How does a small protein grip a long helical surface where greasy leucines and methionines alternate with small alanines and charged side chains? It has to cover the nonpolar patches without stranding polar groups away from water. That is the problem posed to this 94-residue minibinder by a nucleoside-diphosphate sugar epimerase from Paenibacillus.

Target: MHKQITTMMHHMATSQEEMVRILEAKRQVAVRMAQLVHDIPPQYPGFDGVEALTENAMNVTKNIAGYLSSLADLEEALADNLTFVLKEVQAPAGEE

Starting binder: SEEEIEEMIERARRAIRRAKREAEEEDEEGRKIVKTEIEFLKAVLALLKALLKVYKAARKLGSEELKEVIDAQADETVLIMEAVVKLLKLVRSR

A model of the two together, with the target as the first chain:
Amino acid sequence: MHKQITTMMHHMATSQEEMVRILEAKRQVAVRMAQLVHDIPPQYPGFDGVEALTENAMNVTKNIAGYLSSLADLEEALADNLTFVLKEVQAPAGEE
Amino acid sequence: SEEEIEEMIERARRAIRRAKREAEEEDEEGRKIVKTEIEFLKAVLALLKALLKVYKAARKLGSEELKEVIDAQADETVLIMEAVVKLLKLVRSR
Repeated sequence: MHKQITTMMHHMATSQEEMVRILEAKRQVAVRMAQLVHDIPPQYPGFDGVEALTENAMNVTKNIAGYLSSLADLEEALADNLTFVLKEVQAPAGEE
Repeated sequence: SEEEIEEMIERARRAIRRAKREAEEEDEEGRKIVKTEIEFLKAVLALLKALLKVYKAARKLGSEELKEVIDAQADETVLIMEAVVKLLKLVRSR
């Protein structure tokens, strides 16, 4: 009971830390989406080059992909920790 | 819901397949844009799969609050996916 409860508390604390990181990554995705909208030029003649628009769109897309990948890693770790908690709660007596 | 997230995963898979087909008809500049789109869509897919795993765990724990948070994250992820795909399509068509 002692070691298994300590392990479960560690996984719960790790899960809470990962939830905080998920919320912060979500804010970063929102910021990058705002940048994507901002980099779309208004419809004025001769205002912006097509190459500059393309490069900005691709760079912001790459940044968003990086944030989504990091968020996916955090969500996967959260799922693993919650699954471990479920096994500890649902395990038959006498198993670890 | 779990079924809605599973549908979102399949939508992301279809978008990847579509992008791969579109890359075959692009010149070198268009292929660079589509490659970036595919990398982005793979990140979307990875996130949606991870969200499904969290959703399933939240259901077994009986946490309605966590299920609602995951549903909201999945919805936002799909909105981001659709916005980025539309932007990159516009850039390719210029």

All structures and binding changes here are computer predictions, with nothing measured at the bench. Substitutions are always in the binder, and the residues they touch are the target's. Each variant is built on the best design so far, the baseline, and its substitutions carry forward only if it beats that design.

What comes of Ala23Leu/Thr36Leu/Gln73Met? Ala23 has no steady partner, Thr36 rests on target Met58, Thr61 and Lys62, and Gln73 hydrogen-bonds to target Glu75.

Result: Predicted binding is essentially unchanged. The binder shifts, and Met73 meets target Gln16, Val20 and Leu71, perhaps offsetting the lost hydrogen bond.

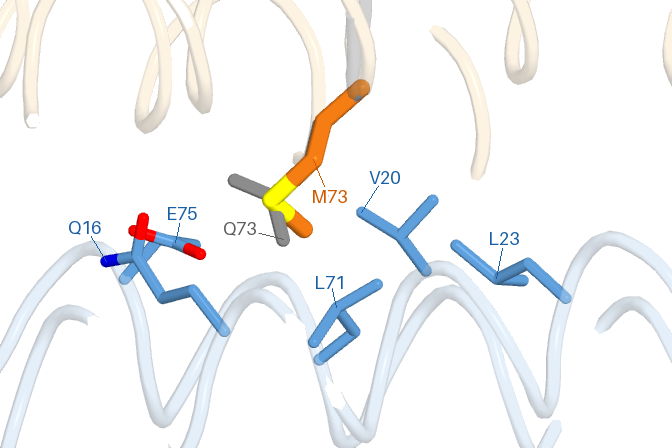
Gln73Met, with the old side chain (gray) overlaid on the new (orange), among target Gln16, Val20, Leu71 and Glu75 (blue). In every panel, a dashed line is a polar contact in that particular model; a bond that most other predictions lack is treated as absent in the text.

How about Leu51Gln/Val91Leu? Leu51 touches target Glu75, and Val91 target Thr54.

Result: No real change is predicted. In a shifted pose, Gln51 only grazes Glu75, while Leu91 finds no partner beyond Thr54.

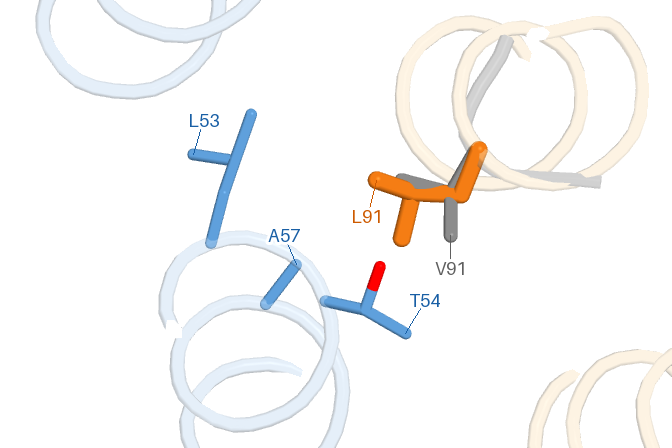
Val91Leu near target Leu53, Thr54 and Ala57, with the old binder overlaid on the new pose.

What does Leu47Arg/Val84Ile/Leu87Ile do? In the binder's second helix, Leu47 touches target Leu71 and Ala72. In its third, Val84 meets target Met33 and Thr61, and Leu87 target Leu36, Ile40 and Ala57.

Result: This variant is predicted to improve binding and becomes the baseline. Arg47 keeps both contacts and adds a salt bridge to target Glu75, Ile84 retains Thr61, and Ile87 moves to target Ala30, Met33 and Ala34. The pose shifts, bringing in target Met9 and Val85. That repositioning may help, but no single substitution can be credited.

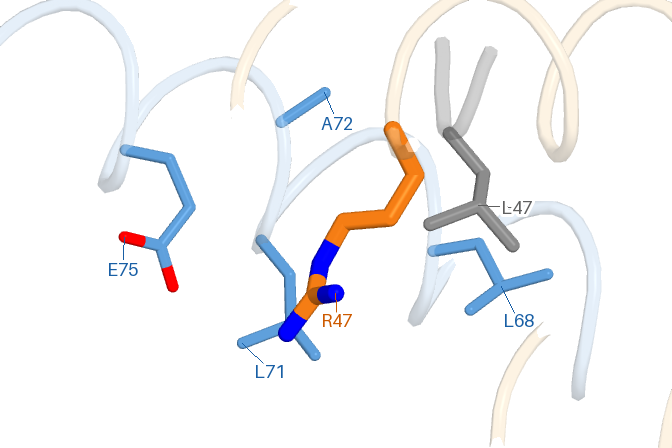
Leu47Arg beside target Leu71, Ala72 and Glu75.

How does Val44Ile/Leu61Met/Gln73Trp fare? Val44 grazes target Leu68, and Leu61 touches target Met9, Leu82, Val85 and Leu86. Gln73 now hydrogen-bonds to target Gln16.

Result: The trio is predicted to impair binding. Ile44 settles against Leu68, but Met61 loses Met9 and Val85, and Trp73 loses the hydrogen bonds. Its bulky ring reaches target Ala13, possibly displacing binder Glu65 and Leu66, which lose that contact.

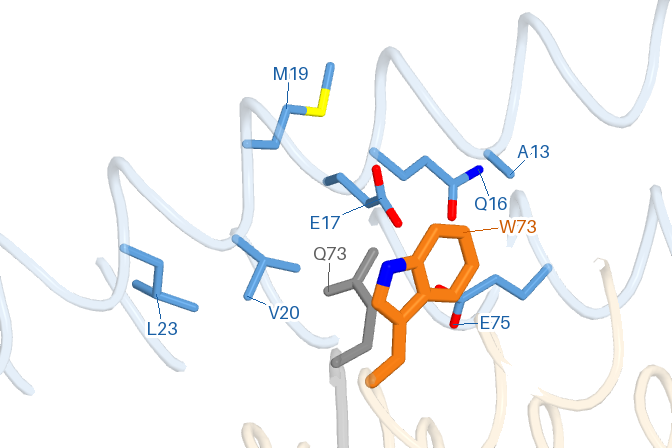
Gln73Trp among target Ala13, Gln16, Val20 and Glu75.

And Lys67Ala/Ile80Thr? Lys67 has no steady partner, while Ile80 lies against target Leu23, Arg27 and Ile64.

Result: Binding is predicted to improve, and both substitutions are kept. Thr80 has the same neighbors, while binder Phe40 gains target Leu68 and binder Ile84 gains target Ile64. A smaller side chain may let the helices settle together, though Ala67 could contribute indirectly.

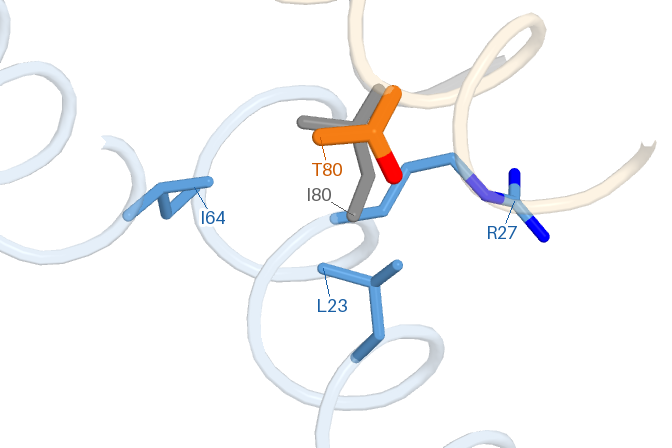
Ile80Thr with target Leu23, Arg27 and Ile64.

What follows from Ile70Met/Ile87Leu? Ile70 touches target Gln16, and Ile87 target Met33, Ala34 and Val37.

Result: The pair is predicted to improve binding and joins the baseline. Met70 stays on Gln16, while Leu87 spans target Ala30, Met33, Ala34 and Ala57. Leucine, branching farther from the backbone, may suit this alanine-rich patch, although its effect is not isolated.

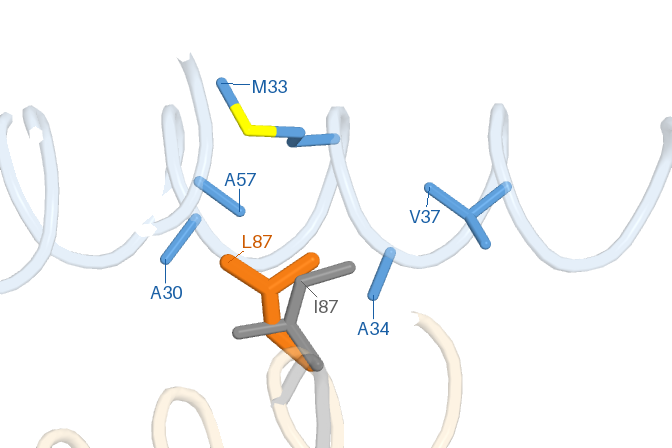
Ile87Leu among target Ala30, Met33, Ala34 and Ala57.

Does Ile84Val/Arg94Thr matter? Ile84 touches target Thr61 and Ile64, and Arg94 hydrogen-bonds to the backbone of target Val37, Ile40 and Pro41.

Result: Predicted binding holds steady. Val84 loses Ile64, and Thr94 exchanges those bonds for contact with target Val50. Hydrogen bonds at a chain's end may be worth little when water can replace them.

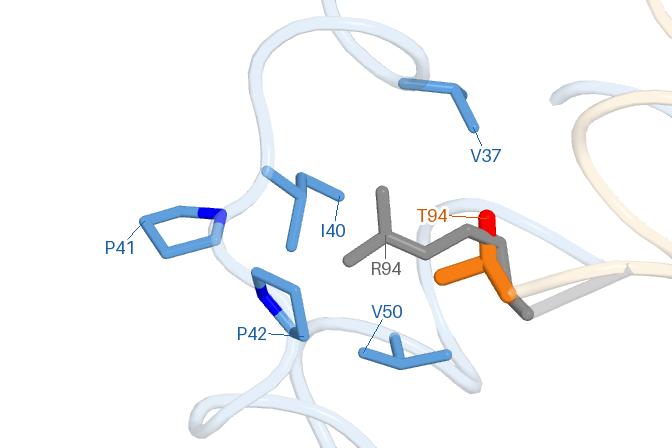
Arg94Thr near target Val37, Ile40, Pro41 and Val50.

What about Lys60Tyr/Glu65Met/Glu76Lys? Lys60 touches target Leu86, Glu65 hydrogen-bonds to target His10, and Glu76 pairs with target Arg27 near target Glu24.

Result: The prediction is a tie. Tyr60 gains a hydrogen bond to target Gln90, and Met65 loses the one to His10. Lys76 pairs with Glu24 but sits near Arg27, so attraction and repulsion apparently just trade places.

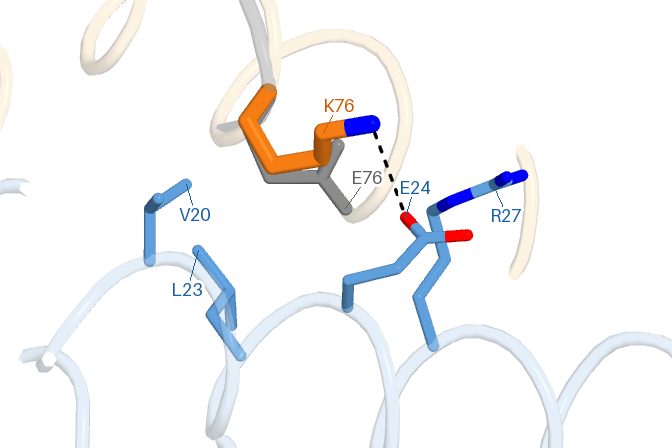
Glu76Lys beside target Glu24 and Arg27.

Where does Glu65Val/Val91Glu lead? Glu65 contacts target His10 and Ala13, and Val91 target Val37 and Thr54.

Result: These substitutions are predicted to impair binding. Val65 loses His10 and only brushes Ala13. Glu91 hydrogen-bonds to Thr54 but puts a charge against nonpolar target Val37 and Ala57, where shedding water is probably costly. Either change could be responsible.

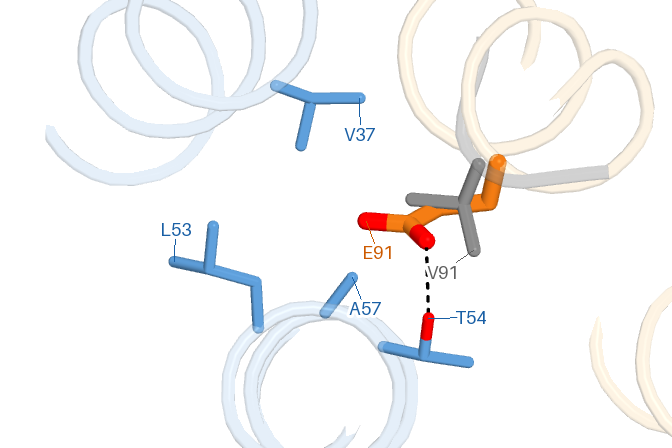
Val91Glu among target Val37, Thr54 and Ala57.

What happens with Lys32Tyr/Glu76His/Thr77Met? Lys32 skims target Met58, Glu76 pairs with target Arg27, and Thr77 skims target Leu23 and Leu68.

Result: Modelled binding stays level. Tyr32 and His76 hydrogen-bond to target Lys62 and Glu24 respectively, and Met77 rests on Leu68. Losing the salt bridge may cancel these gains.

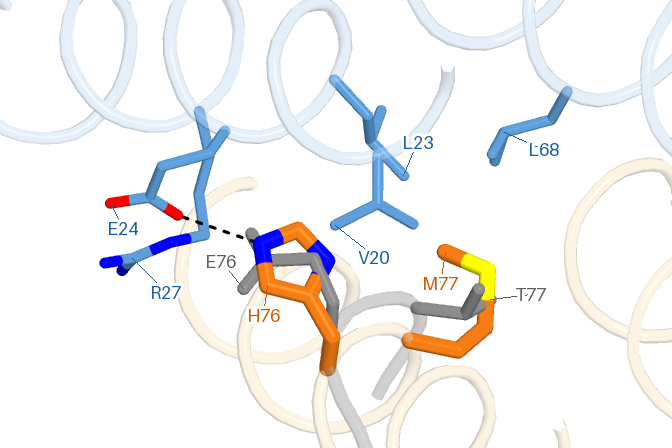
Glu76His/Thr77Met with target Glu24, Arg27 and Leu68.

How does Ala72Arg/Thr80Val compare? Ala72 hardly reaches target Val20, and Thr80 touches target Leu23, Arg27 and Ile64.

Result: Binding is expected to be similar. Arg72 forms a salt bridge with target Glu17, and Val80 loses Ile64. Valine matches threonine in size, suggesting that the hydroxyl is not essential.

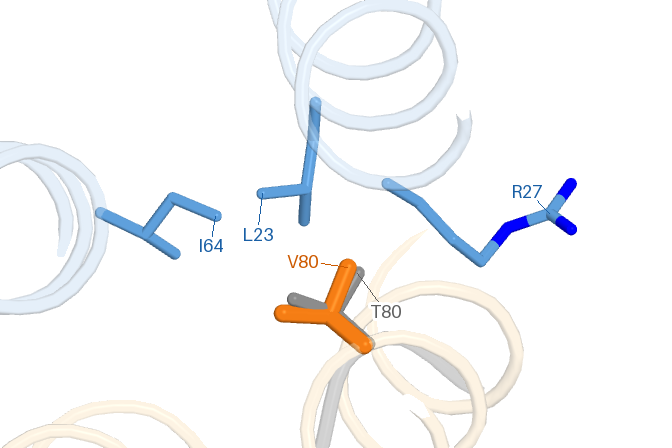
Thr80Val beside target Leu23, Arg27 and Ile64.

What of Thr36Leu/Asp75Tyr/Ile84Val? Thr36 meets target Met58, Thr61 and Lys62, Asp75 has no steady partner, and Ile84 meets target Thr61 and Ile64.

Result: The computed effect is neutral. Leu36 keeps the same neighbors, Tyr75 finds none, and Val84 loses Ile64. The added bulk seems to reach nothing new.

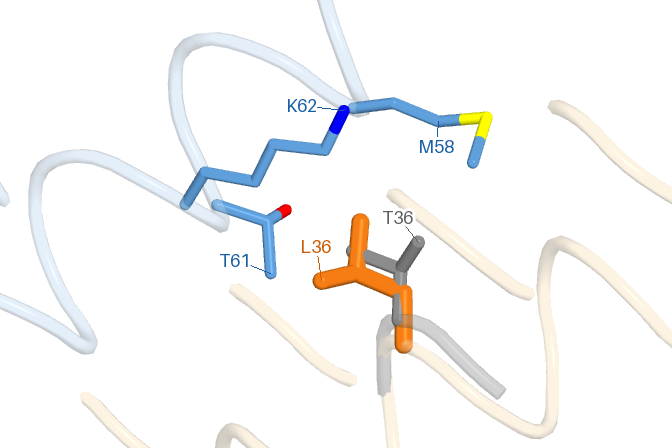
Thr36Leu against target Met58, Thr61 and Lys62.

Does Ala50Arg/Leu66Ile change things? Ala50 faces target Ala72, Glu75 and Glu76, and Leu66 target Met9, Met12 and Ala13.

Result: Predicted binding is about the same. Ile66 swaps Ala13 for target Leu82. Arg50 forms a salt bridge with target Glu76, perhaps redundantly, since binder Lys53 already pairs with it in the baseline.

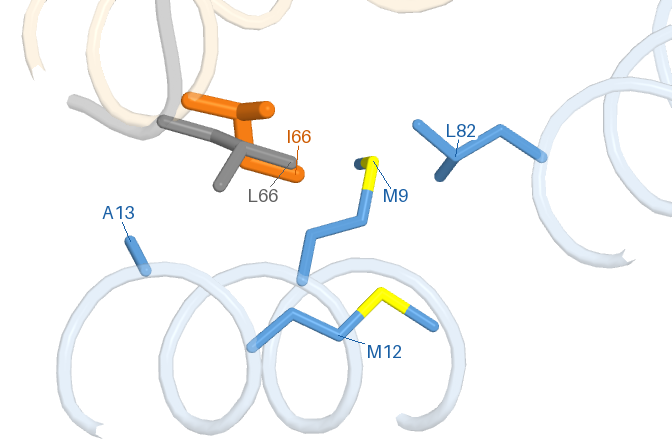
Leu66Ile among target Met9, Met12, Ala13 and Leu82.

What does Arg47Leu/Lys60Glu/Ser63Ile bring? Arg47 pairs with target Glu75, Lys60 touches target Leu86, and Ser63, in a loop, touches target Met9.

Result: Neither gain nor loss is predicted. Glu60 and Ile63 keep those partners, and Leu47 still covers target Leu71 and Ala72 without the salt bridge, which therefore looks dispensable here.

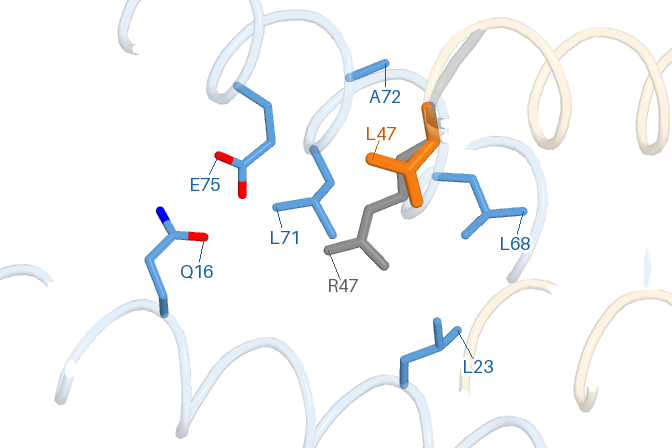
Arg47Leu near target Leu71, Ala72 and Glu75.

How about Arg47Lys/Gln73Tyr/Arg94Leu? Arg47 pairs with target Glu75, Gln73 hydrogen-bonds to target Gln16, and Arg94 to the backbone around target Ile40.

Result: This combination is predicted to impair binding severely. Lys47 keeps the salt bridge, Leu94 meets target Ala34 and Val50, and the pose shifts, with Tyr73 reaching target Met9, Met12 and Ala13 and bonding to Glu75 instead of Gln16. Since positions 47 and 94 tolerate other changes, suspicion falls on the ring at 73, as with tryptophan.

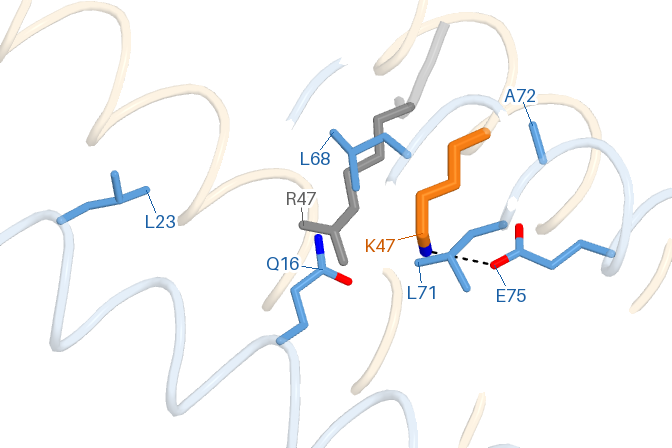
Arg47Lys with target Leu68, Leu71, Ala72 and Glu75.

What is the effect of Ile33Val/Glu76Phe? Ile33 touches target Thr54 and Met58, and Glu76 target Val20, Leu23, Glu24 and Arg27.

Result: Modelled binding hardly moves. Val33 retains only Met58 and Phe76 only Val20, suggesting that the lost contacts contribute little overall.

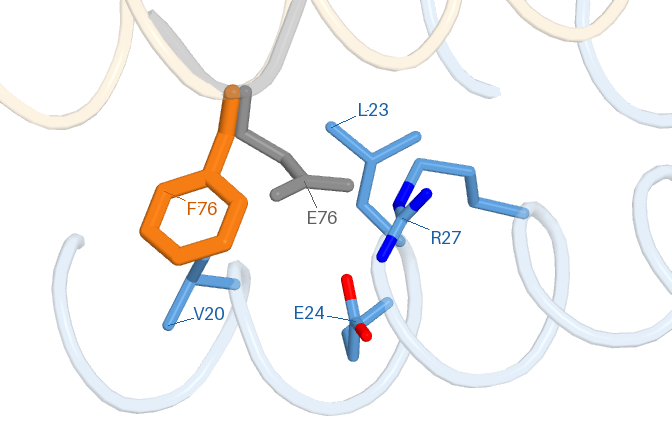
Glu76Phe near target Val20, Leu23, Glu24 and Arg27.

And Ile33Leu/Leu79Glu? Ile33 sits on target Thr54 and Met58, and Leu79 on target Arg27.

Result: The variant is predicted to match the baseline. Leu33 keeps both partners, and Glu79 forms a salt bridge with Arg27, which may only repay the cost of displacing water.

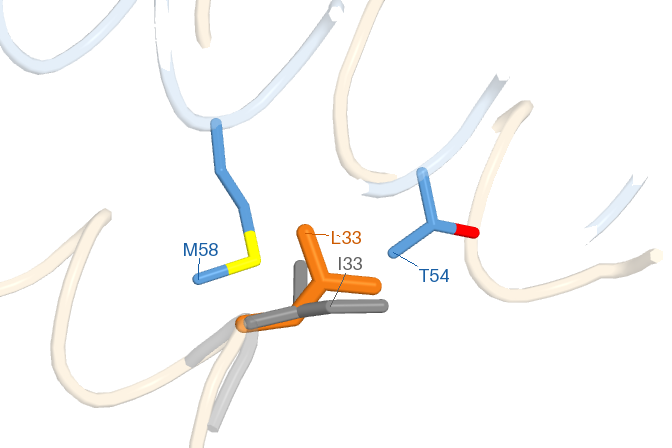
Ile33Leu against target Thr54 and Met58.

How does Val44Trp/Glu76Tyr do? Val44 brushes target Leu68, and Glu76 pairs with target Arg27.

Result: No clear difference is predicted. Tyr76 touches only target Val20, and even tryptophan merely grazes Leu68, so position 44 probably lies at the interface's rim.

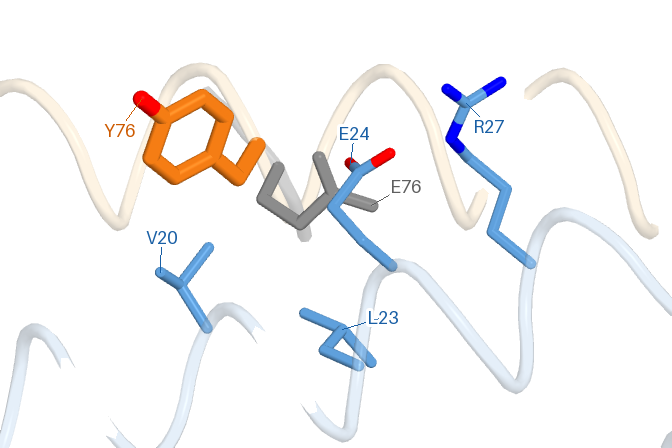
Glu76Tyr beside target Val20, Glu24 and Arg27.

What comes of Val44Met/Ala57Ser? Val44 skims target Leu68, and binder Ala57 rests on target Leu82.

Result: Predicted binding stays put. Both new side chains repeat the old contacts, which may explain the tie.

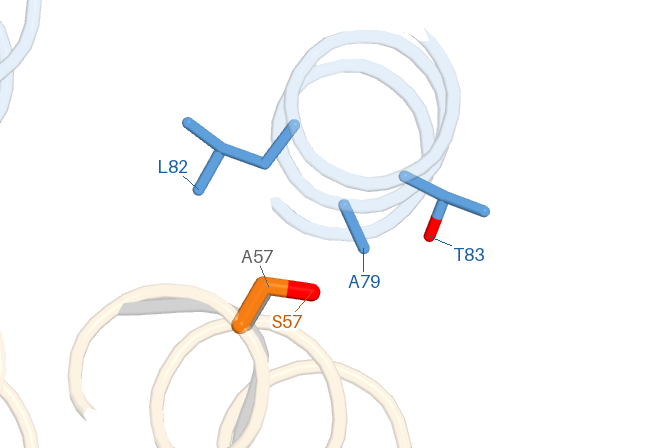
Ala57Ser near target Ala79, Leu82 and Thr83.

The best design carries Leu47Arg/Lys67Ala/Ile70Met/Ile80Thr/Val84Ile, with position 87 back at leucine, and is predicted to bind far better than the start.

Final binder: SEEEIEEMIERARRAIRRAKREAEEEDEEGRKIVKTEIEFLKAVLARLKALLKVYKAARKLGSEELAEVMDAQADETVLTMEAIVKLLKLVRSR

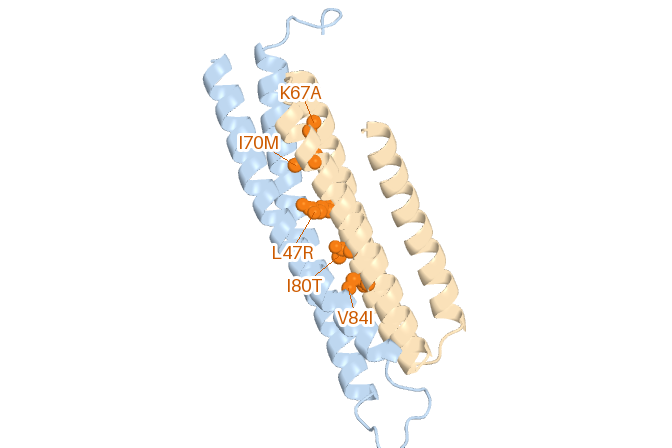
The final complex, with the target pale blue, the binder pale orange and side chains that differ from the start as orange spheres.

The predictions favor two binder helices laying a largely nonpolar strip along the target. In the model, binder Phe40 covers target Ile64, Ala65 and Leu68, though it is never varied, while binder Leu61 and Leu66 gather around target Met9. Along the third helix, the favored choices are glutamine at 73 facing target Gln16, compact threonine or valine at 80, isoleucine or valine at 84, leucine at 87 against the alanine-rich patch, and a nonpolar residue at 91. Position 47 accepts arginine or leucine, both of which cover target Leu71 and Ala72.

Binder positions 33, 36 and 76 are permissive, and extra salt bridges bring no evident predicted gain. Because substitutions come in groups, the warnings are inferences: avoid aromatic rings at binder position 73 and a charge at 91, and be wary of changes at 61 or 65 that surrender contact with the target.